Q: What is the target?

A: Large ribosomal subunit protein uL29 from Aureispira, possibly just one domain of it.

Q: Where is the site?

A: On a largely helical, glutamate-rich surface toward the N-terminus. All structures here, and every gain, loss or tie, are computed rather than measured.

Q: The target sequence is: MAKLELKGLSVQELNEELENTQKHYYSLKFNNAVSSLENTAEIKSVRRNIARIKTEIRAKELVDSTQKRDKIQARRRLAKKIKK

The starting antibody Fv is: VH: DVQLQESGPSLVKPSQTLSLTCSVTGDSISRTYWSWIRKFPGNRLEYMGFVHYTGETYYNPSLKSRISITRDTSKNQYYLDLNSVTTEDTATYYCANRLLKYWGQGTLVTVSA VL: DIVLTQSPATLSVTPGNSVSLSCRASQSIYNYLHWYQQKSHESPRLLIKYAEKLESGIPSRFSGSGSGTDFTLSINSVETEDFGMYFCQQRYKEPYTFGGGTKLEIK

The two are predicted to dock like this:
């Protein structure tokens, strides 16, 4: 499985990709119980893509939280200025 | 609302460089990937390649020595250059996002002496 | 390269009837197969993702099935707006490739 390119995807698109990649992963693990060397290499690449997707989702969530916090702080600073 | 529009010459002579522009509205190309695809007479589709917003590229090996895909993030534009064209490069050219969900209208480019 | 073979090349159908279109891969692509519709003078439209997942905004008369090497697009009760070309595409391994297409035409 090729390395996934994720940075152009929305959180919704990333969650869809994650769901499908996890489905693929569990299918491979089930079939690997019947001894397939081809599946072993694929399992490794799929697991790495799952990790990449989860990391990108976390990164987008952190950016959103930081932006909200910065906006709240800017409003509080302005409010303090006005009271004085 | 993502909209893509291809532009460029409709006629190119053999041995010249085919140059096309994809203009994107409703999204910033600094944060996404854009692809070029072509459709030959007879309805065969070929994925040509993409450019990453960082400038990194992927090219179909069948085109690797002849293709260049670049971008100008200040203009929200992506560019296709295909060198040393022949009549076999006559096709309708599309730009699209990496997931091939949003496509331009397509532009027919004829390669003829 | 992974070759996708679509059959039949042309399929004639009376509106209201149901059809199935075939796509066969030269090696396993698991479920990384996508289906597109292209009508005359239009750009391709994504119909089905990951062999069976219906794209948002696509009518429920469209469905997809298959995994591995053999895939099917089904259209229940074909409508006049459904006539055109249908392509399968794999995005499992680069280069990403398309099938040769099936033309759906009025009988």
């Amino acid at each position: 499985m090729a390395k996934l390119e994720l940075k152009g995807l929305s959180v919704q698109e990333l969650n869809e990709e994650l769901e499908n990649t996890q489905k693929h992963y569990y299918s491979l693990k089930f079939n690997n119980a019947v001894s397939s060397l081809e599946n072993t290499a694929e399992i490794k690449s799929v697991r790495r893509n799952i990790a990449r997707i989860k990391t990108e989702i976390r990164a987008k969530e952190l950016v959103d939280s930081t932006q909200k916090r910065d906006k709240i702080q800017a409003r509080r600073r302005l409010a303090k200025k006005i009271k004085k | 609302d993502v909209q893509l529009q291809e532009s460029g010459p409709s006629l190119v002579k053999p041995s010249q460089t085919l140059s096309l522009t994809c203009s994107v509205t409703g999204d910033s190309i600094s944060r996404t990937y854009w692809s070029w695809i072509r459709k030959f007479p007879g309805n065969r589709l070929e994925y040509m390649g993409f450019v990453h917003y960082t400038g990194e590229t992927y090219y179909n090996p069948s085109l690797k020595s002849r293709i260049s895909i670049t971008r100008d993030t200040s203009k929200n534009q992506y560019y296709l250059d295909l060198n040393s064209v022949t009549t076999e490069d006559t096709a309708t050219y599309y730009c699209a996002n990496r997931l091939l969900k949003y496509w331009g209208q397509g532009t027919l480019v004829t390669v003829s002496a | 390269d992974i070759v996708l073979t679509q059959s039949p090349a042309t399929l004639s159908v009376t509106p209201g009837n149901s059809v199935s279109l075939s796509c066969r891969a030269s090696q396993s692509i698991y479920n990384y197969l996508h289906w597109y519709q292209q009508k005359s003078h239009e750009s391709p439209r994504l119909l089905i993702k990951y062999a069976e997942k219906l794209e948002s905004g696509i009518p429920s008369r469209f469905s997809g099935s298959g995994s591995g090497t053999d895939f099917t697009l089904s259209i229940n009760s074909v409508e006049t707006e459904d006539f055109g070309m249908y392509f399968c595409q794999q995005r499992y391994k680069e280069p990403y490739t398309f099938g040769g297409g099936t033309k759906l035409e009025i009988k």

How are residues identified?

A: Numbering is sequential along each chain. Binder residues are marked heavy-chain or light-chain, and the rest belong to the target. The parent is the best design so far.

Q: Does a mutant with tryptophan in place of both heavy-chain Tyr53 and Leu99, and serine in place of light-chain Tyr32, reduce binding?

A: Yes, predicted binding falls. In the parent, these residues lie against Lys7, Leu9 and Glu13, and Met1 and His24, respectively. The mutant has no reliable placement, so crowding by tryptophan or a gap left by serine is only a guess.

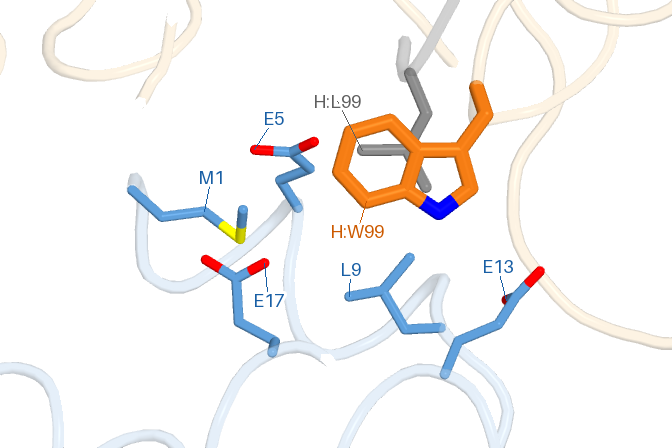
Tryptophan in place of heavy-chain Leu99 near Leu9 and Glu13, with the old side chain gray, the new orange and target residues blue. In every panel, a dashed line is a polar contact in that particular model; the text goes by what most predictions agree on, which may be fewer bonds.

Q: Rate phenylalanine in place of light-chain Tyr50, tyrosine in place of light-chain Glu52 and leucine in place of light-chain Tyr92: helps, hurts or neutral?

A: Hurts, by prediction. The new side chains cannot reproduce the respective hydrogen bond to Glu17, salt bridge to Lys23 and hydrogen bond to Glu42. Their own contacts are uncertain.

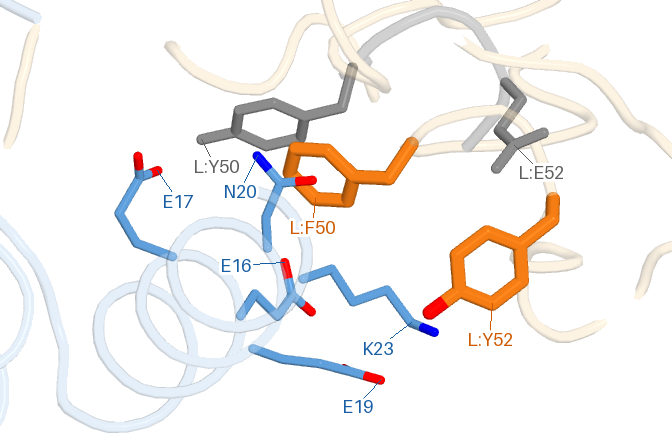
Phenylalanine in place of light-chain Tyr50 and tyrosine in place of light-chain Glu52, near Glu17 and Lys23.

Q: If the parent acquires asparagine in place of heavy-chain His52, phenylalanine in place of heavy-chain Arg98 and lysine in place of light-chain Tyr32, which way does binding move?

A: Most likely downward, the prediction says. The histidine grazes Glu5, the arginine rests against it, and the tyrosine meets Met1 and His24. No dependable arrangement emerges, though lysine may be a poor substitute for a ring beside His24.

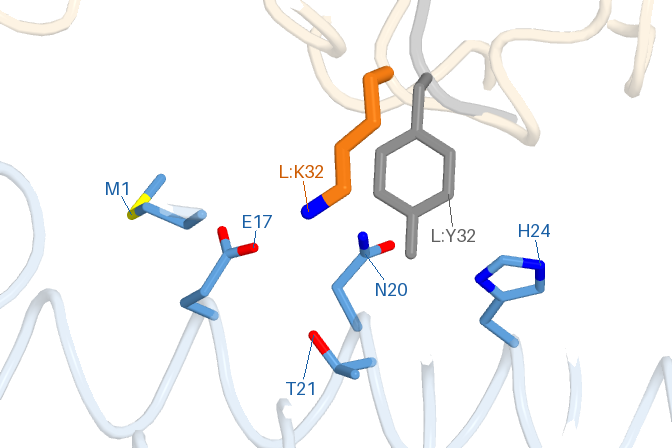
Lysine in place of light-chain Tyr32, near Met1 and His24.

Q: Imagine leucine in place of both heavy-chain Thr32 and Tyr53, and valine in place of light-chain Tyr30. How does affinity compare?

A: It is predicted to be lower. The parent's threonine brushes Gly8, heavy-chain Tyr53 meets Lys7, and light-chain Tyr30 spans His24, Leu28 and Glu42. Valine may be too short for that span, but the mutant's position is unresolved.

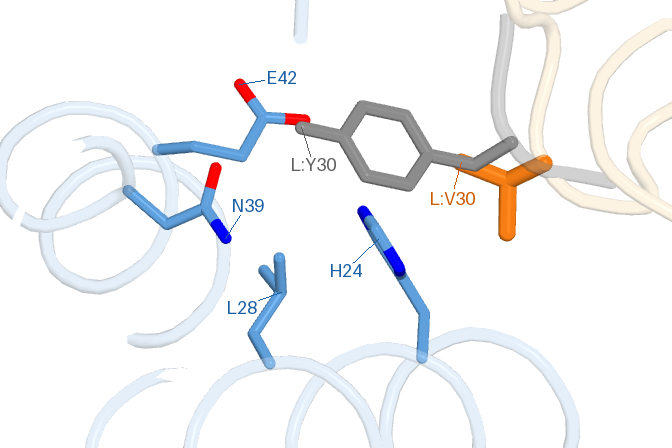
Valine in place of light-chain Tyr30, near His24, Leu28 and Glu42.

Q: Does a mutant with lysine in place of heavy-chain Arg31, glutamate in place of heavy-chain Tyr53 and phenylalanine in place of light-chain Tyr50 hold on more tightly?

A: Seemingly not; its predicted grip stays similar. Lysine skims Gly8, where arginine skims Lys7 too, and glutamate only grazes Lys7. Phenylalanine stays against Asn20 without the hydrogen bond to Glu17, and light-chain Lys53 loses its salt bridge to Glu19. These lost contacts appear dispensable here, and the parent stays.

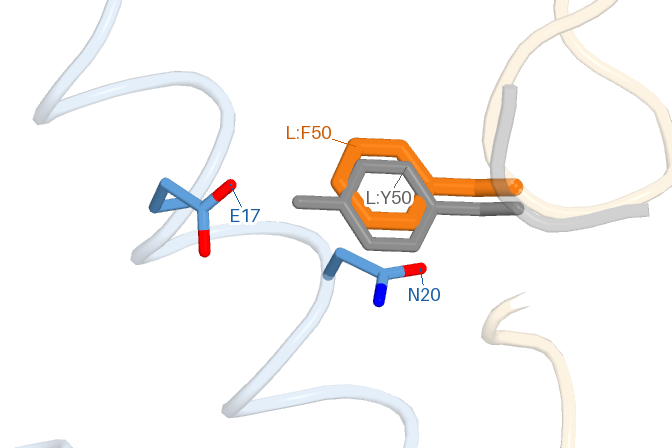
Phenylalanine in place of light-chain Tyr50, near Glu17 and Asn20.

Q: Do valine in place of heavy-chain Leu99, aspartate in place of light-chain Asn31 and arginine in place of light-chain Tyr92 reduce binding?

A: Yes, in the prediction. Valine shortens a side chain touching Leu9 and Glu13, aspartate charges Asn20's hydrogen-bond partner, and arginine removes a ring beside Met1 and Glu42. Without a trustworthy structure, the cause is unclear.

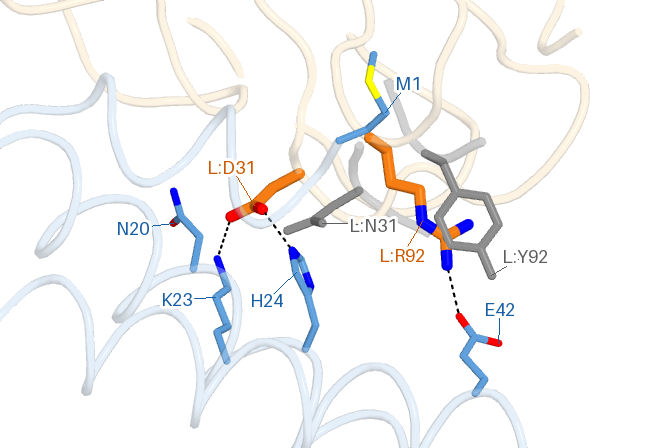
Arginine in place of light-chain Tyr92 and aspartate in place of light-chain Asn31, near Glu42 and Asn20.

Q: How do you rate tryptophan in place of light-chain Asn31, valine in place of light-chain Tyr50 and leucine in place of light-chain Tyr92?

A: They are predicted to hurt. The original residues hydrogen-bond to Asn20, Glu17 and Glu42, respectively. The new contacts are unknown, but reshaping both side chains beside Asn20 could spoil the fit.

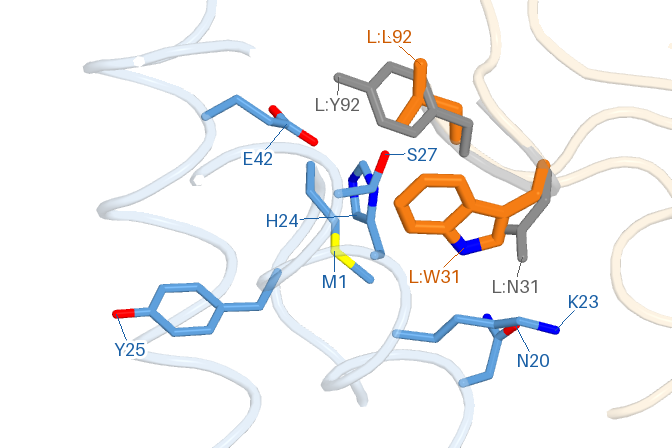
Leucine in place of light-chain Tyr92 and tryptophan in place of light-chain Asn31, overlaid on the parent's pose near Glu42 and Asn20.

Q: With tryptophan in place of heavy-chain Leu99, glycine in place of light-chain Asn31 and aspartate in place of light-chain Tyr50, where does binding go?

A: Downward, as modelled, with no settled pose. Glycine drops the side chain bonded to Asn20, aspartate may repel Glu17, and tryptophan may crowd Leu9 and Glu13.

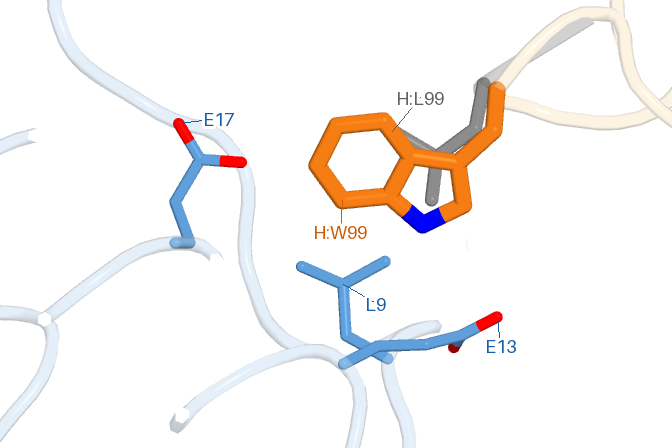
Tryptophan in place of heavy-chain Leu99, overlaid on the parent's pose near Leu9 and Glu13.

Q: Picture tyrosine in place of heavy-chain His52, proline in place of heavy-chain Arg98 and methionine in place of heavy-chain Leu99. How does affinity compare?

A: Predicted affinity is far higher, and this becomes the parent. Where histidine grazes Glu5, tyrosine lies against Leu4 and Lys7. Proline meets Leu9 instead of Glu5, and methionine keeps Leu9 and Glu13. Heavy-chain Phe50 gains Leu4 and Glu5, and heavy-chain Glu56 gains Leu4, while heavy-chain Tyr53 leaves Lys7 and light-chain Tyr32 and Tyr92 leave Met1. Covering the two hydrophobic target leucines plausibly explains the gain, though no substitution can take sole credit.

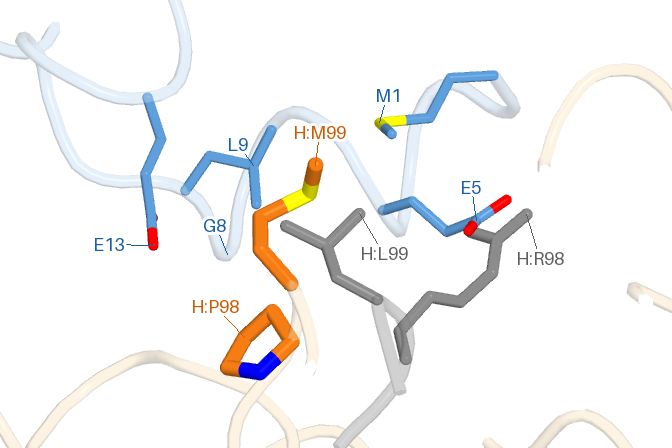
Methionine in place of heavy-chain Leu99 and proline in place of heavy-chain Arg98, near Glu5, Leu9 and Glu13.

Q: Do valine in place of light-chain Ile29 and phenylalanine in place of both light-chain Tyr32 and Tyr92 tighten the hold?

A: Seemingly yes; predicted binding improves, and all three carry forward. Neither isoleucine nor valine makes steady contact. Light-chain Phe32 gives up hydrogen bonds to Thr21 and His24 but rests on Asn20 and His24, while light-chain Phe92 trades a hydrogen bond to Glu42 for packing on His24. Light-chain Asn31 adds packing on Asn20. Ring contacts may outweigh the losses, which include salt bridges to Lys23 and Glu19.

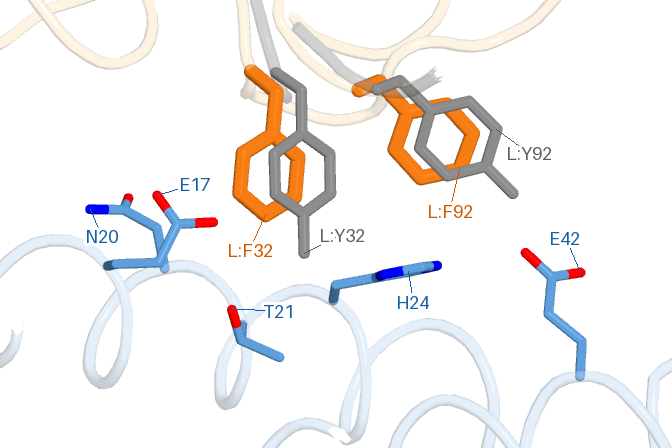
Phenylalanine in place of light-chain Tyr32 and Tyr92, near Asn20, His24 and Glu42.

Q: Do isoleucine in place of heavy-chain Phe50, phenylalanine in place of light-chain Tyr50 and isoleucine in place of light-chain Phe92 reduce binding?

A: Yes, sharply, in a prediction that yields no credible pose. The isoleucines remove rings from Leu4, Glu5 and His24. They seem likelier causes than losing the hydrogen bond to Glu17, which an earlier mutant tolerates.

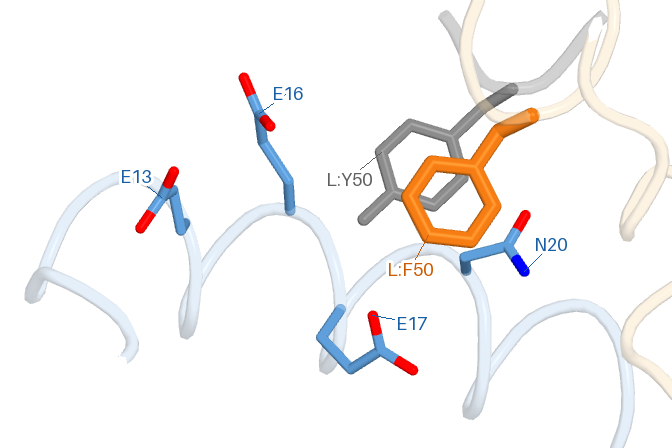
Phenylalanine in place of light-chain Tyr50, near Glu16, Glu17 and Asn20.

Q: What is your rating for tyrosine in place of heavy-chain Phe50, glutamine in place of light-chain Asn31 and valine in place of light-chain Phe92?

A: They hurt predicted binding badly. Tyrosine adds a hydroxyl to the ring against Leu4 and Glu5, glutamine lengthens Asn20's partner, and valine takes a ring from His24. Any could disturb the fit, and the new contacts are undetermined.

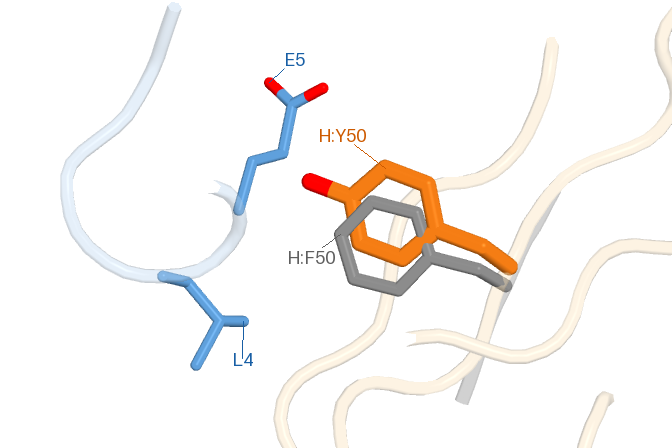
Tyrosine in place of heavy-chain Phe50, overlaid on the parent's pose near Leu4 and Glu5.

Q: Suppose the parent takes proline in place of light-chain Asn31, asparagine in place of light-chain Phe32 and histidine in place of light-chain Tyr50. Which way does binding move?

A: Steeply downward, by prediction. Proline touches Asn20 without the hydrogen bond, and asparagine leaves Asn20 and His24 to brush Glu17. Histidine hydrogen-bonds to Glu17 and Asn20, and the backbone of light-chain Phe92 bonds to Met1's. However, heavy-chain Met99 loses Glu13 and light-chain Tyr30 loses Leu28. The new hydrogen bonds apparently cannot offset the lost packing.

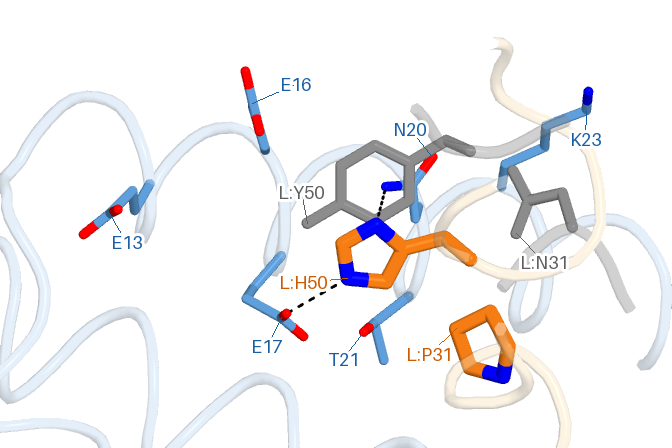
Histidine in place of light-chain Tyr50 and proline in place of light-chain Asn31, near Glu17 and Asn20.

Q: Consider aspartate in place of heavy-chain Tyr52, leucine in place of heavy-chain Glu56 and serine in place of light-chain Asn31. How does affinity compare?

A: It is expected to be much lower. The original residues contact Leu4 and Lys7, Leu4, and Asn20, respectively. Small, charged aspartate probably covers Leu4 poorly, but no firm structure supports this.

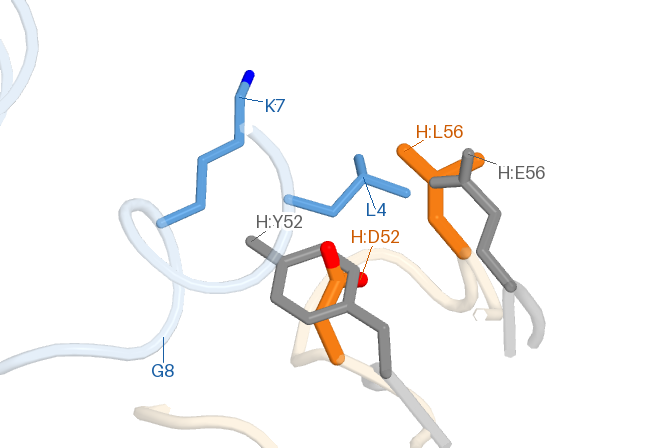
Aspartate in place of heavy-chain Tyr52 and leucine in place of heavy-chain Glu56, near Leu4 and Lys7.

Q: Does a mutant with tryptophan in place of heavy-chain Met99, valine in place of light-chain Tyr50 and arginine in place of light-chain Tyr96 grip more tightly?

A: Seemingly not; its predicted grip loosens greatly, and its placement is uncertain. Tryptophan may again crowd Leu9 and Glu13, and valine removes a ring contacting Glu16, Glu17 and Asn20. Arginine could pair with Glu5, the replaced tyrosine's hydrogen-bond partner, but no benefit shows.

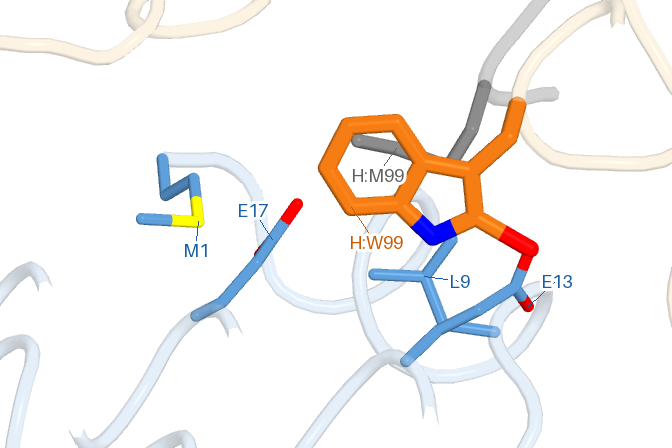
Tryptophan in place of heavy-chain Met99, near Leu9 and Glu13.

Q: Which design is best overall?

A: The current parent, with heavy-chain Tyr52, Pro98 and Met99 and light-chain Val29, Phe32 and Phe92. It is predicted to bind far better than the start, with moderate confidence in its interface.

Its sequence is: VH: DVQLQESGPSLVKPSQTLSLTCSVTGDSISRTYWSWIRKFPGNRLEYMGFVYYTGETYYNPSLKSRISITRDTSKNQYYLDLNSVTTEDTATYYCANPMLKYWGQGTLVTVSA VL: DIVLTQSPATLSVTPGNSVSLSCRASQSVYNFLHWYQQKSHESPRLLIKYAEKLESGIPSRFSGSGSGTDFTLSINSVETEDFGMYFCQQRFKEPYTFGGGTKLEIK

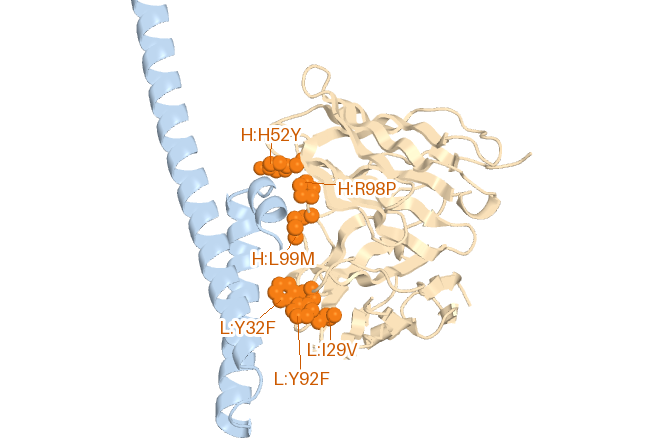
The final complex, with the target pale blue, the binder pale orange and side chains differing from the start as orange spheres.

Q: What does this target want from a binder?

A: The predictions favor packing at two patches. Leu4 takes the rings of heavy-chain Phe50 and Tyr52, with flexible heavy-chain Met99 nearby on Leu9 and Glu13. His24 takes the rings of light-chain Tyr30, Phe32 and Phe92.

Polar support comes from light-chain Asn31 at Asn20, light-chain Tyr50 at Glu17, light-chain Tyr96 at Glu5, and light-chain Lys49 and Lys53 at Glu16. Bonds to Glu19, Lys23 and Glu42 appear expendable.

The predictions disfavor tryptophan at heavy-chain position 99, replacing light-chain Asn31, and non-aromatic residues at light-chain positions 32 and 92. Each appears only alongside other substitutions, so these cautions are inferences.